# Side-chain changes in a minibinder against a halobacterial thiamine-binding domain protein

The target, a thiamine-binding protein domain-containing protein from Halobacteria: MTVTASLSISPVDDSDVDFDAEVAAAIEALEDCDVRYETHPMETTLEANGLDAVFNAAQVATEAVDARRVATTLKIDHYREESLAVEEKVDRVEEHLDGEARSQ

The starting binder, an 84-residue minibinder: SNFLESINFWGMGLNVYYLEARLKKTDDPEVIRRLLSRVELLLRILAEVEKDEVLRNKPQFAEVRRRAEELREAVKKKLAEVTS

Backbone model:
Amino acid sequence: MTVTASLSISPVDDSDVDFDAEVAAAIEALEDCDVRYETHPMETTLEANGLDAVFNAAQVATEAVDARRVATTLKIDHYREESLAVEEKVDRVEEHLDGEARSQ
Amino acid sequence: SNFLESINFWGMGLNVYYLEARLKKTDDPEVIRRLLSRVELLLRILAEVEKDEVLRNKPQFAEVRRRAEELREAVKKKLAEVTS
Repeated sequence: MTVTASLSISPVDDSDVDFDAEVAAAIEALEDCDVRYETHPMETTLEANGLDAVFNAAQVATEAVDARRVATTLKIDHYREESLAVEEKVDRVEEHLDGEARSQ
Repeated sequence: SNFLESINFWGMGLNVYYLEARLKKTDDPEVIRRLLSRVELLLRILAEVEKDEVLRNKPQFAEVRRRAEELREAVKKKLAEVTS
């Protein structure tokens, strides 16, 4: 099972923030997380074996930024067993038709 | 526009730091060429940002551009060393 995500962190109102120290702190926080990461000019990509690792990485990276206001965007692509999703849709249609007769 | 509203100098600084670390860990010319392409992309984005009067006057812009330019020169130097 693989989770991939896109992370963007924006310190808002940060004119007095030590820019280099905040960048180093965020990298150090990500290195300690159970994720693989790669930075790009507009975002950082994350890859992990579970959702919890992705959310933890977003949390620790955001917390590493010492700014009064931090805006963080996380977009998650969670690949799961695909056959379950198809079967679930069919089951819901059948359950809906039968459920009205039985749920009483 | 939406592009300029999404500009994040802190994220660009993170990218420079990351690419610097990768350059130090490799002597593979193919990897170094890819690093050069990635630094060049960042510099093209910074050139577009420079057209905006508000963004180009932020101290973070000058700092990120300076570091990205220094990184480009370091990548070129290492590429020449490993391919000569």

The site has two sides. On one, a target helix presents Phe19, Val23, Ala26 and Ile27, forming a hydrophobic surface with Ile9, Pro11 and Val65, with Asp20 at its rim. On the other, a target strand runs from Tyr37 to His40 and leads into a loop carrying Pro41 and Met42.

The binder's second helix spans both, with Trp10, Leu14 and Tyr17 on the hydrophobic surface and Asn15 and Tyr18 along the strand. All structures and binding outcomes here are computed, and nothing has been measured. Each variant is made from the best design so far, the incumbent, and compared with it.

## S6L

S6L likely disfavors complex formation. Binder Ser6, in the first helix, only grazes target Met42, and with leucine there the binder has no reliable placement. A greasy side chain beside a methionine sounds reasonable, and the contacts don't explain the loss. The start remains the incumbent.

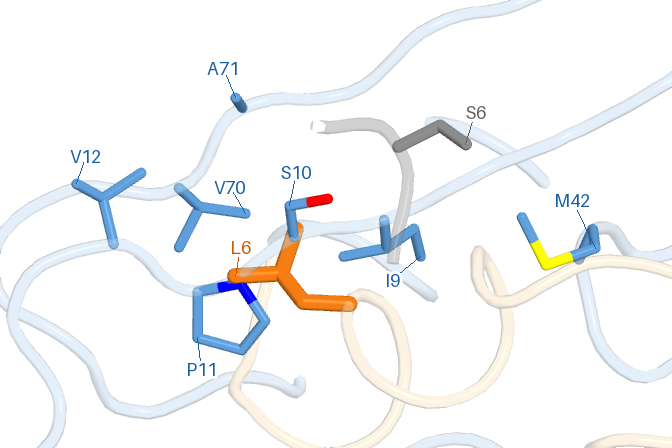
S6L laid onto the earlier design's pose near target Ser10, Pro11 and Met42, with the old side chain gray, the new one orange and target residues blue. Dashes in these pictures mark polar contacts in a single prediction; the text follows the consensus of the predictions, so the two can differ.

## I7M, W10F and Y17E

Predicted affinity for the I7M, W10F and Y17E variant goes down. In the incumbent, binder Ile7 rests on target Met42, Trp10 sits in the hydrophobic patch around target Phe19, and Tyr17 covers target Val23 and Ile27. The variant yields no trustworthy complex and is dropped. A carboxylate over those last two nonpolar residues is a plausible liability, but this variant cannot assign blame.

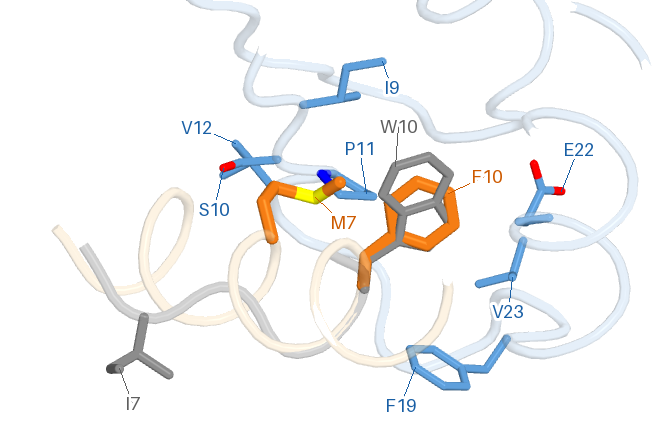
W10F and I7M laid onto the earlier design's pose, with target Ile9, Pro11, Phe19 and Val23.

## W10F

Against the target, W10F alone makes for a far better predicted binder. Phe10 touches the same target residues as the tryptophan: Ile9, Pro11, Phe19, Glu22, Val23, Ala26 and Val65. The gain comes even though binder Asn8 loses its hydrogen bond to target Ser10.

My inference is that the smaller ring fits this pocket more comfortably and has no indole NH to satisfy. It also suggests that the previous variant's trouble involves its other changes. W10F is carried forward.

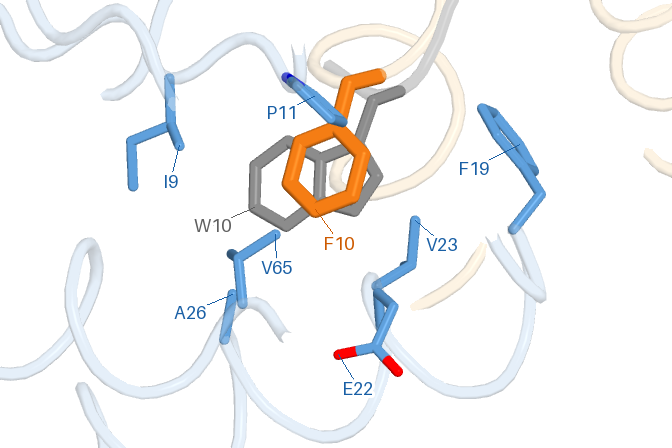
W10F among target Ile9, Pro11, Phe19, Val23, Ala26 and Val65.

## L14M, Y17Q and R67K

The expected effect of L14M, Y17Q and R67K on affinity is beneficial. Binder Met14 keeps the leucine's contacts with target Val23 and Ile27 and also reaches Ala26. Gln17 covers target Val23, Ala24 and Ile27 as the tyrosine does, and Lys67 preserves the salt bridge to target Asp20. Elsewhere, binder Gln60 gains a hydrogen bond to target Asp14.

Flexible methionine may follow the helix surface better than branched leucine, though its contribution isn't isolated. All three changes enter the incumbent.

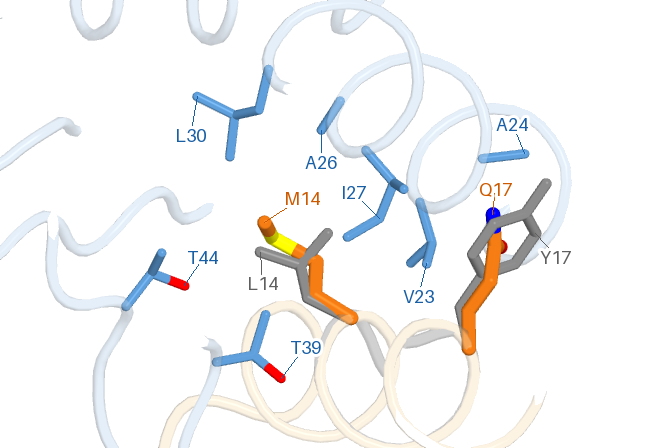
L14M and Y17Q with target Val23, Ala24, Ala26 and Ile27.

## G11Y

G11Y likely disfavors complex formation, and strongly. Binder Gly11 lies in the second helix, just brushing target Ile9, His40 and Pro41, and the tyrosine variant finds no convincing pose. A glycine with little contact can look like spare room, but here it probably lets the helix approach more closely than a ring would allow.

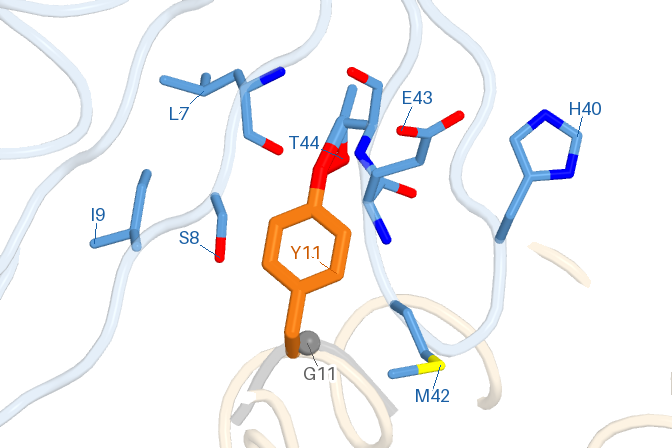
G11Y with target Ser8, Ile9, His40 and Thr44.

## S6W

Predicted affinity for the S6W variant stays about the same. Like serine, binder Trp6 makes only glancing contact with target Met42. Binder Gln17 gains a hydrogen bond to the backbone of target Asp20, while Gln60 loses its bond to target Asp14. Since tryptophan is tolerated, bulk alone can't explain the S6L result. The incumbent keeps Ser6.

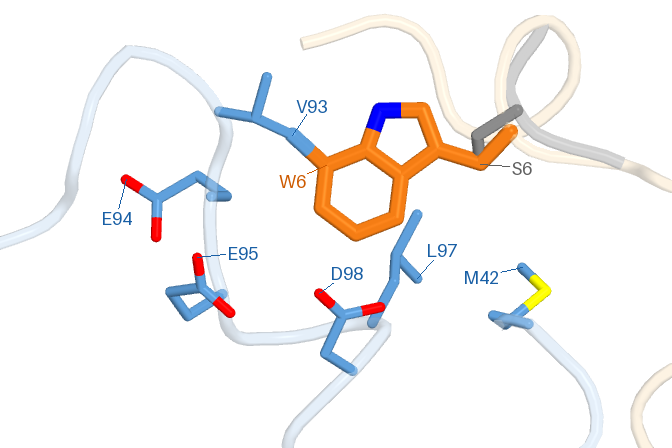
S6W with target Met42, Glu94 and Leu97, the old binder laid onto the new pose.

## M12Y and N15H

M12Y with N15H makes for a far worse binder in the prediction. In the incumbent, binder Met12 leans on target Pro41, while Asn15 hydrogen-bonds to both the backbone and side chain of target Thr39 and lies against His40 and Pro41. No dependable pose emerges for the variant. Either ring could crowd this close approach, and histidine may not reproduce the amide's bonding geometry.

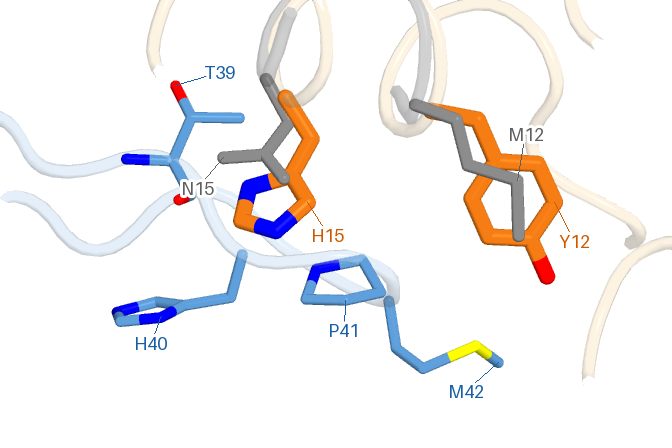
N15H and M12Y with target Thr39, His40, Pro41 and Met42.

## Q60A and K67R

Essentially no effect on affinity is expected from Q60A with K67R. Both sit in the binder's fifth helix. Ala60 gives up the hydrogen bond to target Asp14 but still touches Phe19, and Arg67 retains the salt bridge to target Asp20 while adding some packing there. Unless the changes offset each other, that hydrogen bond is worth little and either cation serves at position 67. Neither change is kept.

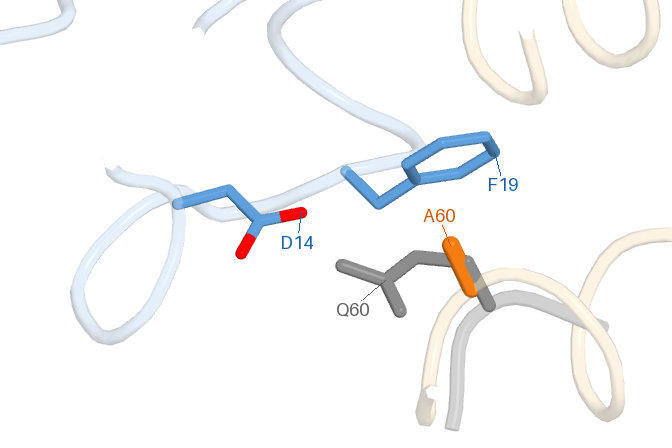
Q60A with target Asp14 and Phe19.

## G11Y, M12L and N15Q

G11Y, M12L and N15Q together likely disfavor complex formation by a wide margin. All three binder positions face the target around Pro41, and the variant cannot be placed with confidence. G11Y is very damaging by itself and could account for the result, so we learn little about leucine at 12 or a longer amide at 15.

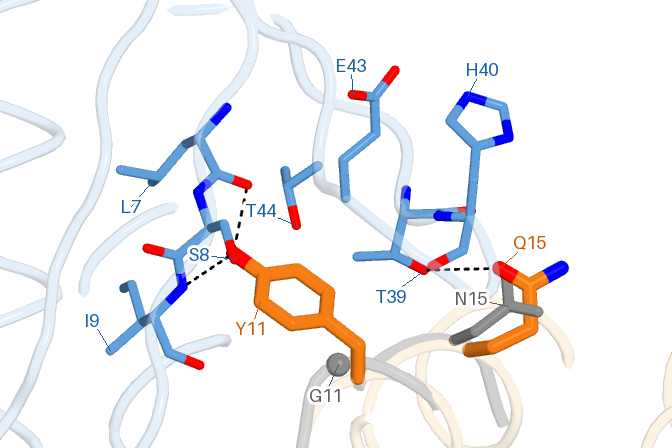
G11Y and N15Q with target Ile9, Thr39, His40 and Thr44.

## M14D and Y18R

Predicted affinity for the M14D and Y18R variant goes down sharply. Binder Met14 normally covers target Val23, Ala26 and Ile27, and Tyr18 lies along target Tyr37, Glu38 and Thr39. There is no credible complex to inspect afterward. I suspect the cost of stripping water from an aspartate against a nonpolar surface, though the arginine may contribute.

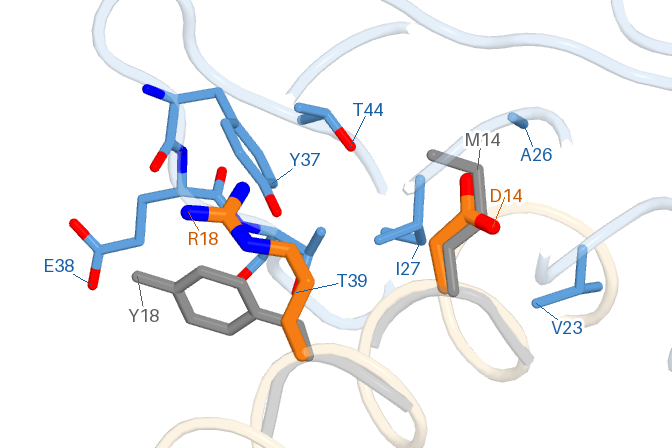
M14D and Y18R laid onto the earlier design's pose, with target Val23, Ile27, Tyr37 and Glu38.

## M14S

Against the target, M14S makes for a worse predicted binder. Ser14 only skims target Val23, Ile27 and Thr39, whereas methionine sits firmly on the target helix. A new hydrogen bond from binder Gln17 to the backbone of target Asp20 doesn't make up the difference. Position 14 seems to need nonpolar reach, and Met14 stays.

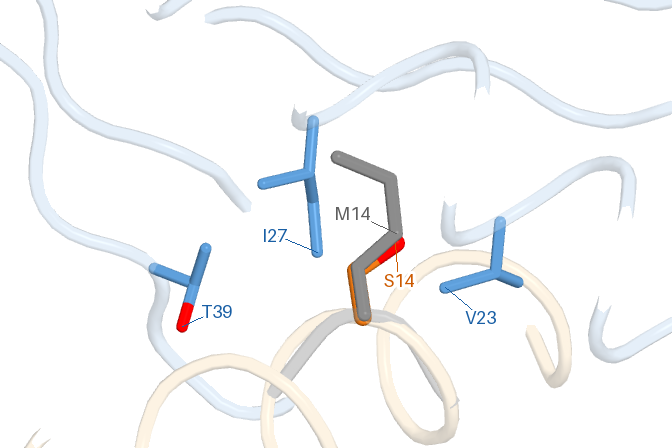
M14S with target Val23, Ile27 and Thr39, the old binder laid onto the new pose.

## N15S

The computed effect of N15S on affinity is severely detrimental. Binder Ser15 still touches target Thr39 and His40, but loses the hydrogen bonds to Thr39 and the contact with Pro41. Binder Leu41 also comes away from target Pro41, while Met14 picks up packing and a backbone hydrogen bond with target Thr39. Being polar is evidently not enough: serine is probably too short to bridge to the strand as asparagine does.

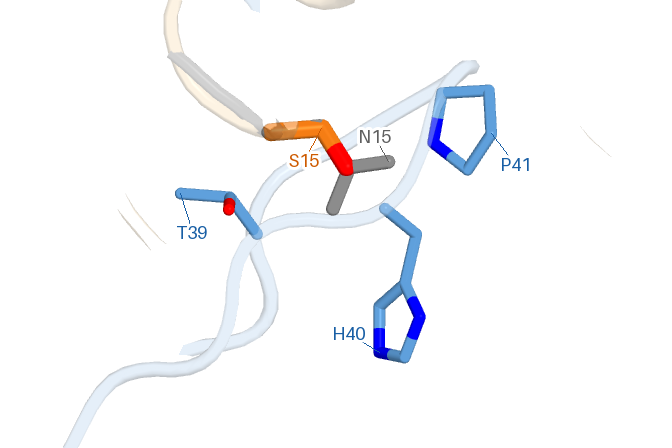
N15S with target Thr39, His40 and Pro41.

## F9L and R38T

F9L with R38T likely disfavors complex formation. Binder Phe9 rests against target Phe19, which leucine hardly reaches. Binder Arg38, in the third helix, forms a salt bridge with target Glu38 and a hydrogen bond to the Thr39 backbone, whereas threonine makes no lasting contact. Binder Glu63 also comes up against target Asp20. Either shortened side chain could explain the decline, and both are dropped.

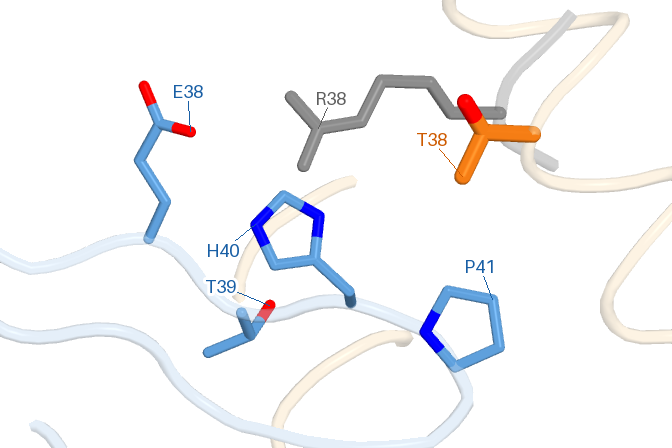
R38T with target Glu38, Thr39, His40 and Pro41.

## M12W

Predicted affinity for the M12W variant falls steeply. Binder Met12 lies against target Pro41, and with tryptophan no reliable pose remains. A rigid indole probably can't fit beside the loop as a flexible chain can, which makes the earlier M12Y more suspect too.

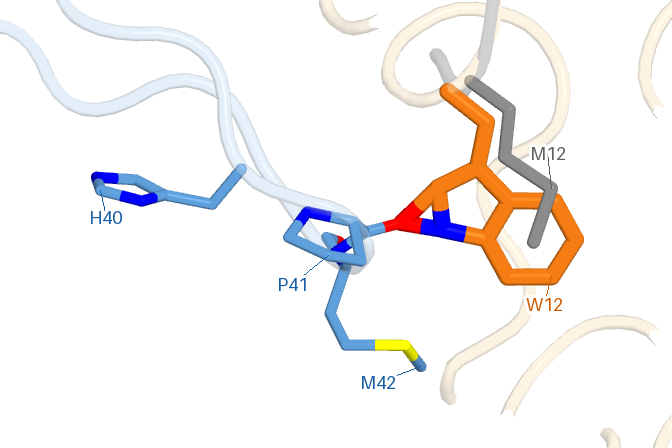
M12W with target His40, Pro41 and Met42.

## Q17Y and E63R

Q17Y with E63R makes for a better binder in the model. Tyrosine, back at binder position 17, covers target Val23, Ala24 and Ile27 and now hydrogen-bonds to Glu28. At binder position 63, a glutamate uncomfortably near target Asp20 becomes an arginine that forms a salt bridge with it and lies against target Phe19. Meanwhile, binder Asn8 loses a hydrogen bond to target Ser8, and Phe9 loses its packing with target Phe19.

Turning repulsion into attraction is an appealing explanation, but the tyrosine may share the credit. Both changes join the incumbent.

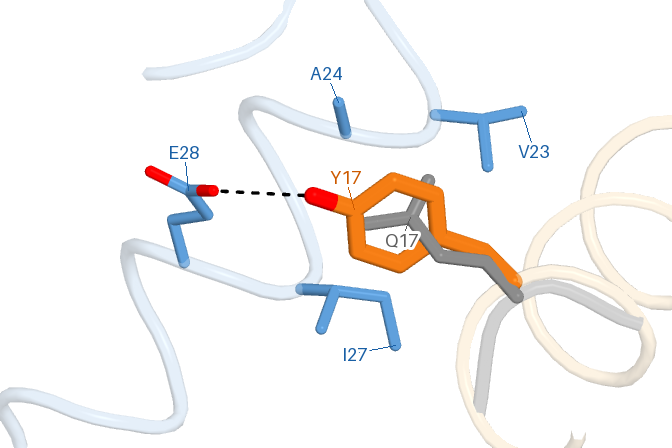
Q17Y with target Val23, Ala24, Ile27 and Glu28.

## G13F, M14E and N15L

The expected effect of G13F, M14E and N15L on affinity is heavily detrimental. Binder Phe13 gains packing against target Phe19, Asp20 and Val23, where glycine offers almost none. However, binder Glu14 retains only target Val23, and Leu15 keeps the asparagine's neighbors without its hydrogen bonds. Binder Met12 and Leu42 also leave target Pro41, and Arg63 leaves target Phe19. Lost bonds and a charge on the hydrophobic surface plausibly outweigh anything the ring adds.

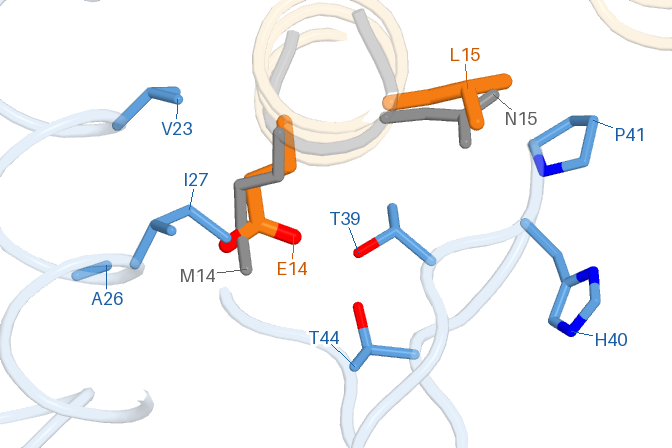
M14E and N15L with target Val23, Ile27, Thr39 and Pro41.

## F3P and N15F

F3P with N15F likely disfavors complex formation to a large degree. Proline at binder position 3 gives up the phenylalanine's contact with target Met42. Phe15 touches target Thr39, His40 and Pro41, but its ring can't replace the amide's hydrogen bonds. Binder Met12 and Leu42 lose target Pro41 and Tyr18 loses target Glu38, although Asn8 regains its bond to target Ser8. This fits the other replacements of Asn15, without clearing the proline.

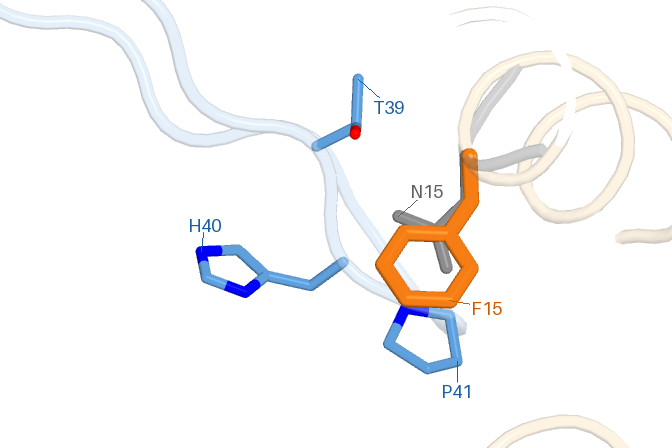
N15F with target Thr39, His40 and Pro41.

## Y18N and L41Y

Predicted affinity for the Y18N and L41Y variant is roughly unchanged. Binder Asn18 gives up the ring's contacts with target Tyr37 and Glu38, but stays on Thr39 and hydrogen-bonds to it. Binder Tyr41 meets target Pro41 as leucine does, and binder Met12 gains a backbone-to-backbone hydrogen bond with that proline. The new bonds may balance the lost packing. The incumbent stands.

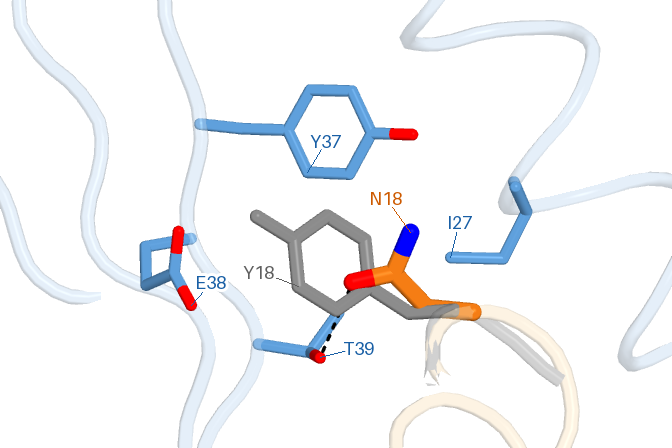
Y18N with target Ile27, Tyr37, Glu38 and Thr39.

## I7M and M12L

I7M with M12L makes for a worse predicted binder. Binder position 7 still touches target Met42, and position 12 still touches target Pro41, so the contacts offer no explanation. Both changes are conservative, yet together they carry a cost, and neither is kept.

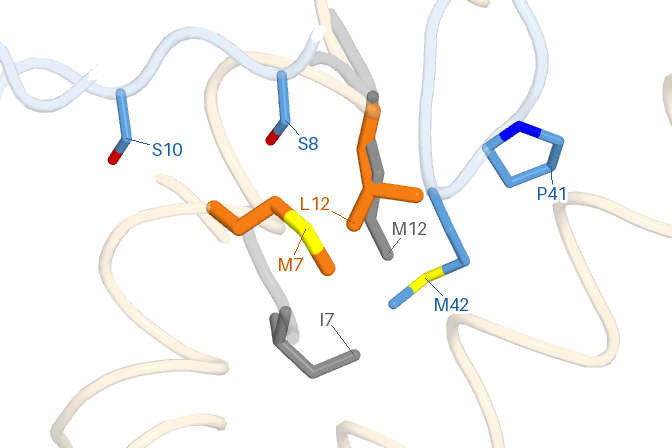
I7M and M12L with target Ser8, Ser10, Pro41 and Met42, the old binder laid onto the new pose.

## The best design: W10F, L14M, E63R and R67K

The best design overall is the incumbent left by Q17Y and E63R: SNFLESINFFGMGMNVYYLEARLKKTDDPEVIRRLLSRVELLLRILAEVEKDEVLRNKPQFARVRRKAEELREAVKKKLAEVTS

It carries W10F, L14M, E63R and R67K, with position 17 back at its starting tyrosine. It is predicted to bind far better than the start, and its interface is modeled with confidence.

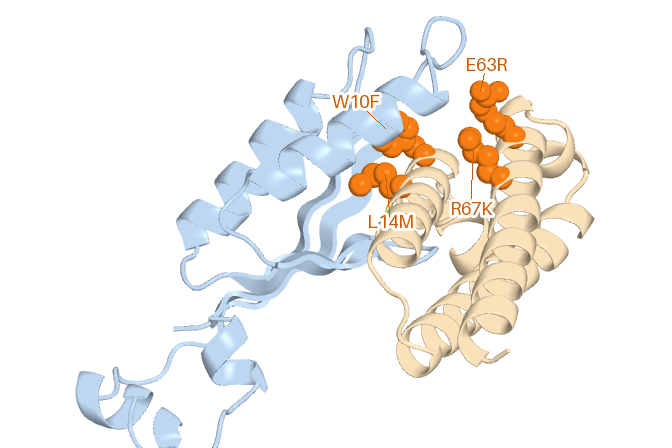
The whole final complex, with the target pale blue, the binder pale orange and side chains that differ from the start as orange spheres.

## What this target wants

The predictions favor a binder helix that is nonpolar toward the target helix and precisely hydrogen-bonded to the target strand. On the nonpolar side, they favor phenylalanine over tryptophan at binder position 10, the only gain traced to a single change. Position 14 suits a long hydrophobic side chain such as methionine, with tyrosine or glutamine at 17. On the strand side, keep binder Asn15 paired with target Thr39, since every variant replacing it fares far worse.

Around target Pro41 and Met42, the favored arrangement is binder Ile7, Gly11 and Met12, backed by Leu41, Leu42 and Ile45. At the rim, it places cations opposite the target's acids: binder Arg63 and Lys67 by target Asp20, and binder Arg38 by target Glu38. That evidence comes from combined changes, as does the apparent latitude at binder positions 18, 41 and 60.

The predictions argue against large rings at binder positions 11 and 12, small or acidic residues at 14, and any change at 15 that gives up the asparagine's hydrogen bonds.